Editing an antibody Fv against a Bacillota L,D-TPase domain

The target is an L,D-TPase catalytic domain-containing protein from Bacillota: MNPIPQRKIMIRRSSRQIELYDGNQLLACYPCAVGKNATPTPLGNYAVSTKVINPGGAFGTRWLGLSLPDYGIHGTNKPSSIGTQASLGCIRMHNHHVEALYNQVGVGTPVVITE

The starting Fv, with residues numbered sequentially along each chain, is: VH: QVQLQQSGPRLVRPSQTLSLTCAISGDSISSEYAEWSWIRQSPSRGLEWLGRTYYDGDFENEYAVSVKSRITVNPDTSRNQFTLQLNSVTPEDTALYYCARTDGRSDFFALEYWGQGTLVTVSS VL: QSALTQPASVSGSPGQSITISCTGTSSDVLGDDGVTWYQQHPDKAPKVLLYYVSRRPSGVSSRFSGSKSGNTASLTISGLQAEDQADYHCSSVDSNSEWVFGGGTKLTVL

This is the structural model for those sequences.
């Protein structure tokens, strides 16, 4: 049995950043869009529930669904929104960033959303 | 409850345009993350996705490669409906046509709601 | 010529279990677990039966189960009933983000 890295995704809602960790080591940090004030991205402790390649449409090239129904981390065809509070609550990333993230995490990876 | 009600003519002559309408109730055509598709079904090709429209700040369209030179899908916010236009039809376009909806925010990357279907015959 | 291949027909007797396969014919399909199964009765639209390989929507019997190994997804129906007689379709999304369907499987309950 191979050792499994302790991968974790941290989403910093106030700074609109996604951080990828292996244990305590920061591996990558990506800008993101989060929910508008009227539809805020919910803080909490979640996990990756689903992984889908090429969902298309508004979701760009990758979907990482959260253990919270109707919420996910996904790509976008509207990259100008990255870094802002633009969504109905999902977390948007540049397509090449979410592709990199997708390849480094699996179903069950913890996802913590905090300020 | 989302419901999709189809309308349109069932007989179309070769070389003409096939035109179908899908009226939406229980949701808005401009609902973000919803995608509105046309699918057809024939004995020779089975189920075949044709294209979709969706709202993401403006309406975007995506079409299947096999029909993209002939297809238009038009959203209509004032009537809360969307249409299929398929140009230059041949008898090979004879099929049972469906409209359908997905909600990409759910883990359901699936066609969840379907219209009742419209059998369109292309014949001279 | 579908990118997803299903058997044209399967049959079983009430109470038995049957399995319907769905195999990707290229690397462009079934590269993830975004596999959906639809049940279609005559003169009706397809209805989602399973999504994401094996998840059941509310109201779908636990007699329906799904699995995937490599590029082959499987739908298993246990405790077969007369009402299960229908067409079954698998679907996935290809590298062009287009929905692709298998050719369909007609299930006959004997």
């Amino acid at each position: 049995m191979n050792p499994i890295p302790q991968r974790k995704i941290m989403i910093r809602r106030s700074s609109r950043q996604i951080e990828l960790y292996d244990g305590n080591q920061l591996l990558a940090c990506y800008p993101c869009a989060v929910g508008k004030n009227a539809t805020p991205t919910p803080l909490g402790n979640y996990a990756v529930s689903t992984k889908v390649i090429n969902p298309g449409g508004a979701f760009g090239t990758r979907w990482l669904g959260l253990s919270l129904p109707d919420y996910g981390i996904h790509g976008t065809n509207k990259p100008s929104s990255i870094g802002t509070q633009a969504s109905l609550g999902c977390i948007r990333m540049h397509n090449h960033h979410v592709e990199a993230l997708y390849n480094q995490v699996g179903v069950g990876t913890p996802v913590v959303i905090t300020e | 409850q989302v419901q999709l009600q189809q309308s349109g003519p069932r007989l179309v002559r070769p070389s003409q345009t096939l035109s179908l309408t899908c009226a939406i109730s229980g949701d808005s055509i401009s609902s973000e993350y919803a995608e509105w598709s046309w699918i057809r079904q024939s004995p020779s090709r089975g189920l075949e996705w044709l294209g979709r429209t969706y709202y993401d700040g403006d309406f975007e369209n995506e079409y299947a490669v096999s029909v993209k030179s002939r297809i238009t899908v038009n959203p209509d916010t004032s009537r809360n409906q969307f249409t299929l236009q398929l140009n230059s039809v041949t008898p090979e376009d004879t099929a049972l046509y469906y409209c359908a909806r997905t909600d990409g925010r759910s883990d359901f990357f699936a066609l969840e709601y379907w219209g009742q279907g419209t059998l369109v015959t292309v014949s001279s | 010529q579908s990118a997803l291949t299903q058997p044209a027909s399967v049959s079983g007797s009430p109470g038995q279990s049957i399995t319907i396969s769905c195999t990707g014919t290229s690397s462009d399909v079934l590269g993830d677990d975004g596999v959906t199964w639809y049940q279609q009765h005559p003169d009706k639209a397809p209805k989602v039966l399973l999504y994401y390989v094996s998840r059941r929507p509310s109201g779908v019997s636990s007699r329906f189960s799904g699995s995937k190994s490599g590029n082959t997804a499987s739908l298993t129906i246990s405790g077969l009933q007369a009402e299960d007689q229908a067409d079954y379709h698998c679907s996935s999304v290809d590298s062009n983000s287009e929905w692709v369907f298998g050719g369909g499987t007609k299930l006959t309950v004997l």

Every structure and outcome here comes from computational prediction, and none from a binding measurement.

What happens with light V93→L, in CDR-L3? The edit is predicted to be beneficial. The valine only grazes target N54, whereas the leucine rests against target P55. Leucine is one carbon longer, and that reach probably brings a nonpolar surface up to the proline ring. Light L93 is carried forward.

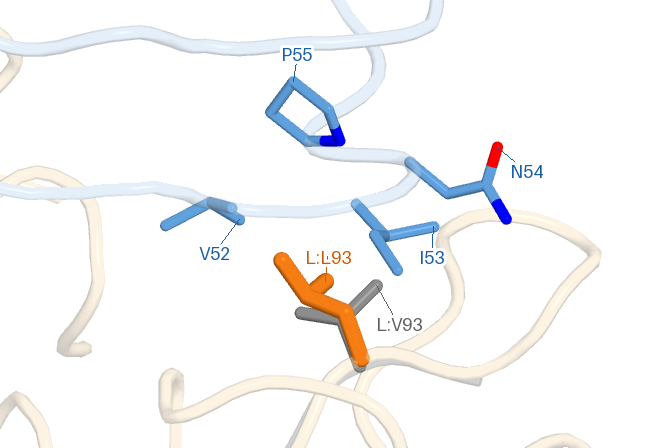
Light V93→L beside target V52, I53, N54 and P55, with the old side chain in gray, the new one in orange and target residues in blue. Each close-up shows one of several predicted models, with close polar atoms joined by dashes; the discussion ignores those that don't recur across predictions.

How does the design respond to heavy F109→Y in CDR-H3 together with light D32→S in CDR-L1? The pair is predicted to be strongly deleterious and is dropped. In the best design so far, heavy F109 lies against target V52 and W63, while light D32 touches target I53 and hydrogen-bonds to its backbone. The variant cannot be placed reliably on the target, so its contacts are unknown. A hydroxyl may be unwelcome among nonpolar side chains, or serine may fall short of the backbone.

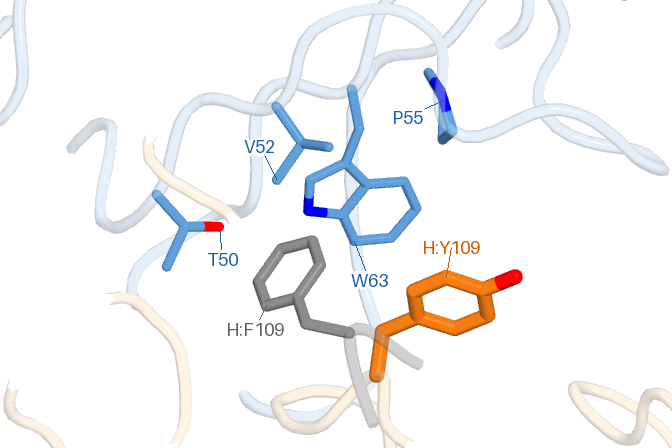
Heavy F109→Y, overlaid on the earlier pose, with target T50, V52, P55 and W63.

What about heavy R105→Y and F109→I in CDR-H3, plus light Y52→R in CDR-L2? This step is also predicted to be strongly deleterious. Beforehand, heavy R105 meets target D70, heavy F109 covers target V52 and W63, and light Y52 leans on target T50 while hydrogen-bonding to the backbone of target K51. No dependable pose emerges afterward. Isoleucine is hydrophobic but lacks a flat ring, which may matter, although any of the three edits could be responsible.

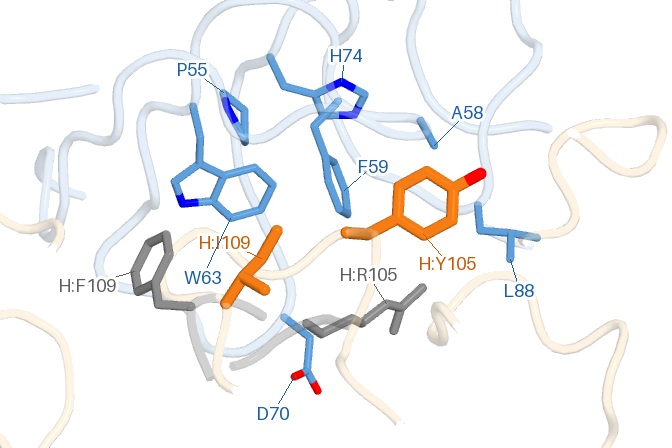
Heavy R105→Y and F109→I, overlaid on the earlier pose, with target P55, A58, F59, W63, D70, H74 and L88.

What does heavy F109→H do on its own? A strongly deleterious effect is predicted. The phenylalanine's fit against target V52 and W63 gives way to a complex too uncertain to read. Here the loss belongs to a single edit. Histidine is aromatic but smaller and more polar, which suggests that this patch needs a large, nonpolar ring. The tyrosine and isoleucine variants fit that reading.

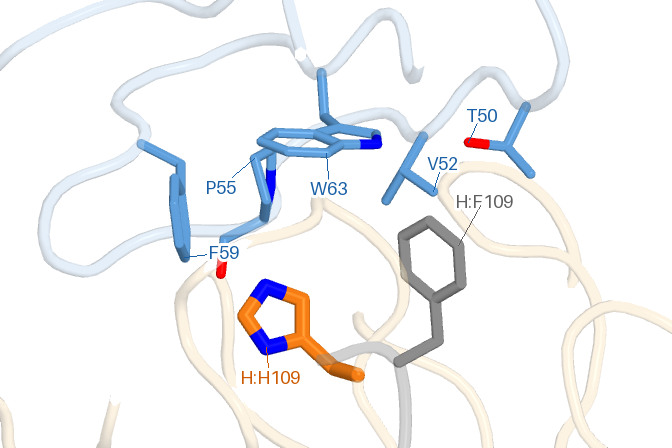
Heavy F109→H, overlaid on the earlier pose, with target T50, V52, P55, F59 and W63.

How do heavy D58→E in CDR-H2 and light S97→N in CDR-L3 fare? Together they are predicted to be strongly deleterious. Heavy D58 forms a salt bridge with target K78, and light S97 sits against target N54, hydrogen-bonded to its backbone. The variant has no trustworthy pose to compare. Both edits keep the residue's general chemistry while adding bulk, so a tight fit at either site is a possible explanation.

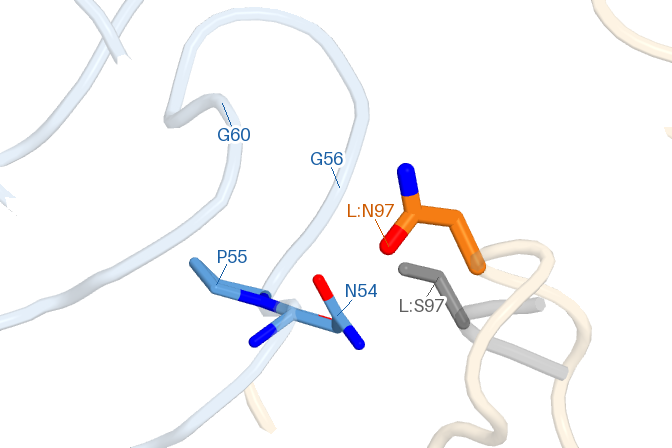
Light S97→N near target N54, P55, G56 and G60.

What follows from heavy F108→V in CDR-H3, combined with light Y52→Q and S97→T? The prediction is again strongly deleterious. Heavy F108 has no consistent target contact at this stage, but light Y52 engages target T50 and K51, and light S97 engages target N54. With the new arrangement unresolved, the cause could lie in those light-chain contacts or in a change to the shape of CDR-H3.

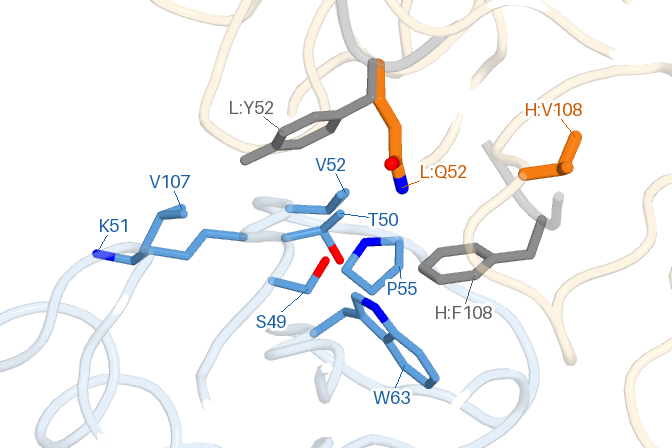
Light Y52→Q and heavy F108→V, overlaid on the earlier pose, with target S49 through V52, P55, W63 and V107.

What if two glycines gain side chains, through heavy G57→D in CDR-H2 and light G31→N in CDR-L1? This is predicted to be beneficial, and both edits join light L93 in the best design so far. Heavy D57 just reaches target K78, where the glycine had no lasting contact, and light position 31 only brushes target I53 before and after.

More changes nearby. Light D32 gains contact with target V52, and light D33 hydrogen-bonds to the backbone of target K51, while light Y52 and R55 give up their hydrogen bonds to target K51 and S49, respectively. The gain may come from extra negative charge near the lysine, from a resettled CDR-L1, or from both.

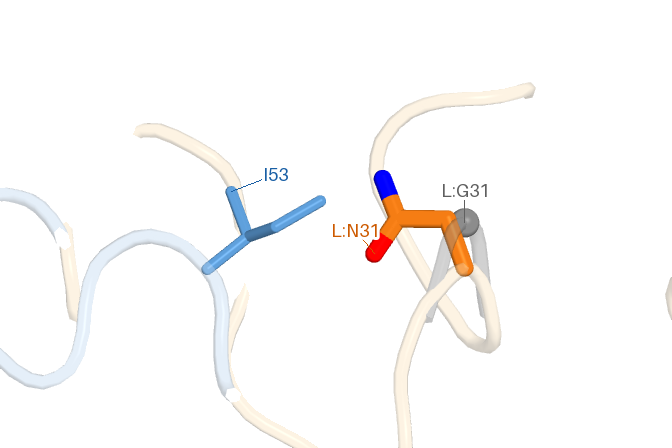
Light G31→N next to target I53.

What is the effect of heavy Y54→H, in CDR-H2? It is predicted to be deleterious, so the tyrosine stays. Heavy Y54 lies across target G57 and A58 and hydrogen-bonds to the glycine's backbone, whereas histidine keeps only the packing against that glycine. Heavy E62 also loses its hydrogen bond to target G57, and light L93 leaves target P55. New polar contacts, including a salt bridge from heavy D56 to target K78, do not compensate. Tyrosine's longer reach probably suits this stretch, where small side chains leave the backbone accessible.

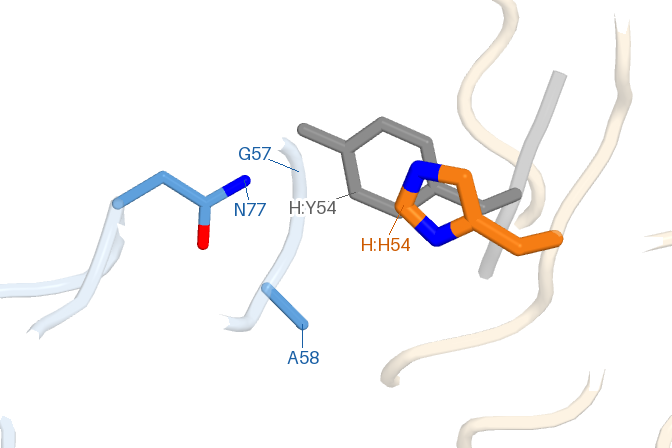
Heavy Y54→H with target G57, A58 and N77.

Where do heavy D103→G and R105→M in CDR-H3, with light G34→A in CDR-L1, take the design? The combination is predicted to be beneficial, and all three are kept. Light G34 only skims target K51 and V52, while the alanine settles against V52, a natural partner for a methyl group. Heavy position 103 has no regular target contact in either form, and heavy M105 gives up the arginine's faint contact with target D70. The alanine offers the most visible explanation, but the heavy edits could contribute by changing the loop's flexibility.

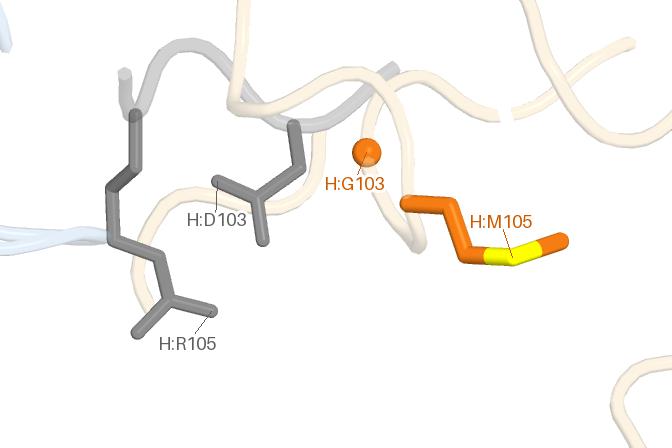
Heavy R105→M and D103→G, with the old binder overlaid on the new pose and no target residue near enough to draw.

What comes of heavy F108→L alongside light N31→E and D33→Y in CDR-L1? A deleterious result is predicted. By now heavy F108 contacts target F59, W63 and D70, and leucine retains only the first two. Light D33 lies on target T50 and hydrogen-bonds to the backbone of target K51, but tyrosine hardly reaches K51. Light position 31 stays marginal. Heavy F109 also loses target P55 and F59, even as other CDR-H3 residues gain contact with target D70. Thinner hydrophobic packing and the lost light D33 bonds are both plausible causes.

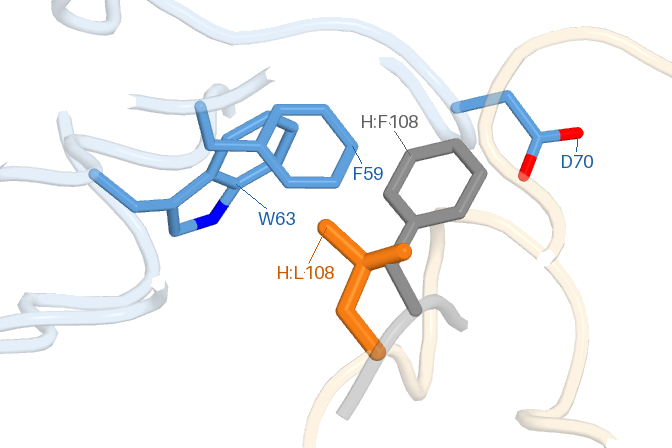
Heavy F108→L with target F59, W63 and D70.

How does light R55→F in CDR-L2 work out when paired with light S97→R? These edits are predicted to be strongly deleterious. The local contacts do not explain why: phenylalanine meets target T50 more closely than the old arginine, and light R97 spreads over target N54, P55 and G56, moving the backbone hydrogen bond from N54 to P55. Farther away, however, heavy Y54 loses its bond to target G57, and heavy Y54 and D56 both lose target A58. The new side chains may gain their contacts at the cost of displacing CDR-H2.

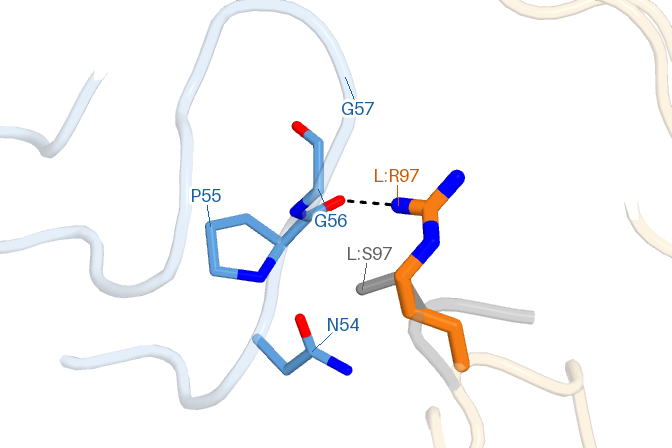
Light S97→R with target N54, P55, G56 and G57.

What if CDR-L1 becomes more hydrophobic, with light N31→L and D32→V? The change is predicted to be strongly deleterious. Light N31 grazes target I53, and light D32 contacts target V52 and I53 with a hydrogen bond to the latter's backbone. Neither replacement stays in touch with the target, and neighboring light D33 loses its packing on target T50 and its backbone-to-backbone bond with target K51. Although target V52 and I53 are nonpolar, their strand seems to need polar partners for its backbone.

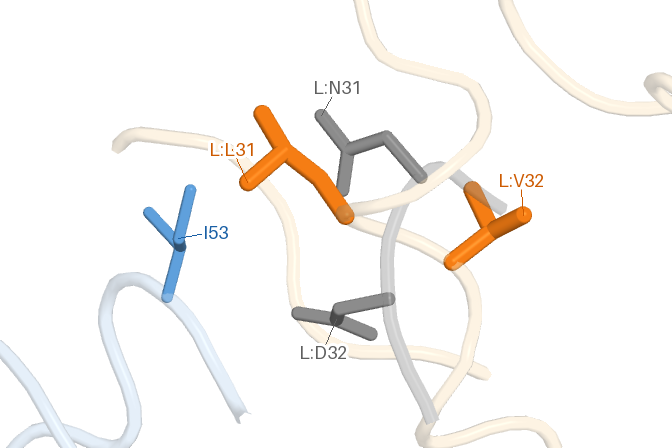
Light D32→V and N31→L near target I53, with the old binder overlaid on the new pose.

What results from heavy E32→D in CDR-H1, plus light N31→D and D33→G? This step, too, is predicted to be strongly deleterious. Heavy position 32 touches target L88 either way. Light D31 now packs against target I53 and bonds to its backbone, but light D32 loses those same contacts along with target V52. Light G33 keeps only a faint touch on target K51 and V52 in place of the aspartate's packing and hydrogen bonds. The loop appears to shift, perhaps loosened by the glycine.

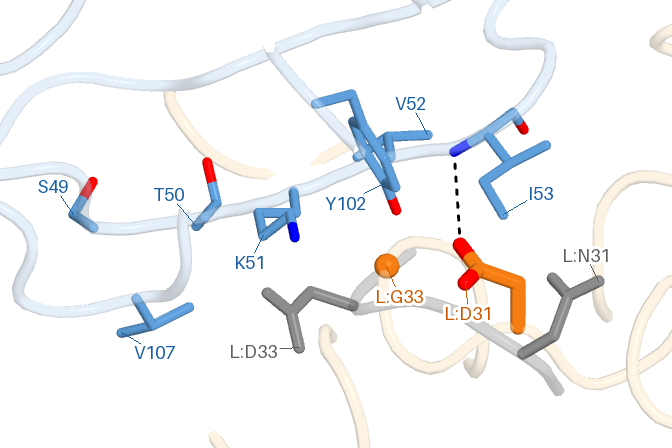
Light D33→G and N31→D with target S49 through I53, Y102 and V107.

How does the design take heavy Y54→H and D58→Q together with light A34→W? The set is predicted to be strongly deleterious and is not kept. Heavy H54 only skirts target G57, A58 and N77, without tyrosine's hydrogen bond, and heavy Q58 loses the aspartate's slight contact with target K78. Light W34 still meets target V52, but heavy F109 loses target F59 and heavy E62 loses its bond to target G57. Since the histidine alone is already unfavorable, the larger drop may reflect added crowding by tryptophan or the missing negative charge.

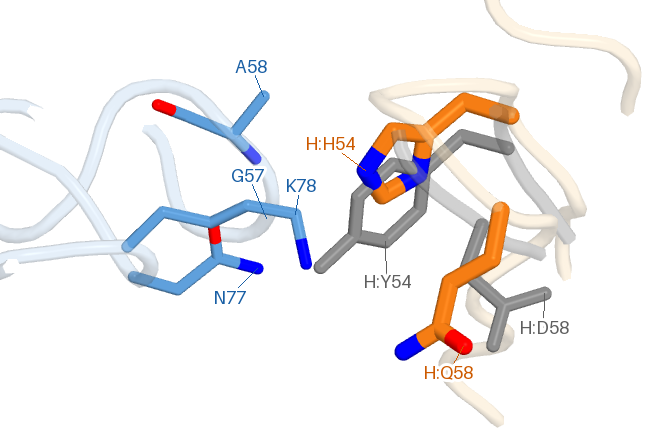
Heavy Y54→H and D58→Q with target G57, A58, N77 and K78.

The best design overall carries heavy G57→D, D103→G and R105→M with light G31→N, G34→A and V93→L. It is predicted to be far better than the start, and its interface is modelled with confidence.

Its sequence is: VH: QVQLQQSGPRLVRPSQTLSLTCAISGDSISSEYAEWSWIRQSPSRGLEWLGRTYYDDDFENEYAVSVKSRITVNPDTSRNQFTLQLNSVTPEDTALYYCARTGGMSDFFALEYWGQGTLVTVSS VL: QSALTQPASVSGSPGQSITISCTGTSSDVLNDDAVTWYQQHPDKAPKVLLYYVSRRPSGVSSRFSGSKSGNTASLTISGLQAEDQADYHCSSLDSNSEWVFGGGTKLTVL

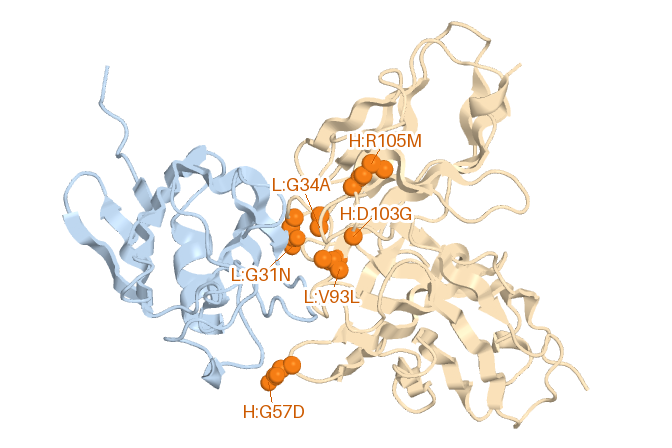
The whole final complex, with the target in pale blue, the binder in pale orange and side chains that differ from the start as orange spheres.

For this target, the predictions favor a hydrophobic center bordered by hydrogen bonds to the target's backbone. Phenylalanines at heavy 108 and 109 together cover target V52, P55, F59 and W63, with the clearest evidence for heavy F109. Modest nonpolar additions, light L93 on target P55 and probably light A34 on target V52, extend that packing. Around it, the favored design keeps heavy Y54 and E62 bonded to target G57, light D32 and D33 along the strand from target K51 to I53, and a small serine at light 97 beside target N54. Acidic CDR-H2 residues surround target K78, with heavy E60 making the salt bridge.

The predictions argue against histidine at heavy 54 or 109. Less directly, because those edits come in combinations, they also discourage replacing light D32, D33 or Y52, or enlarging light S97. A new contact is best judged by what happens across the whole interface, since several variants gain one while losing established contacts elsewhere.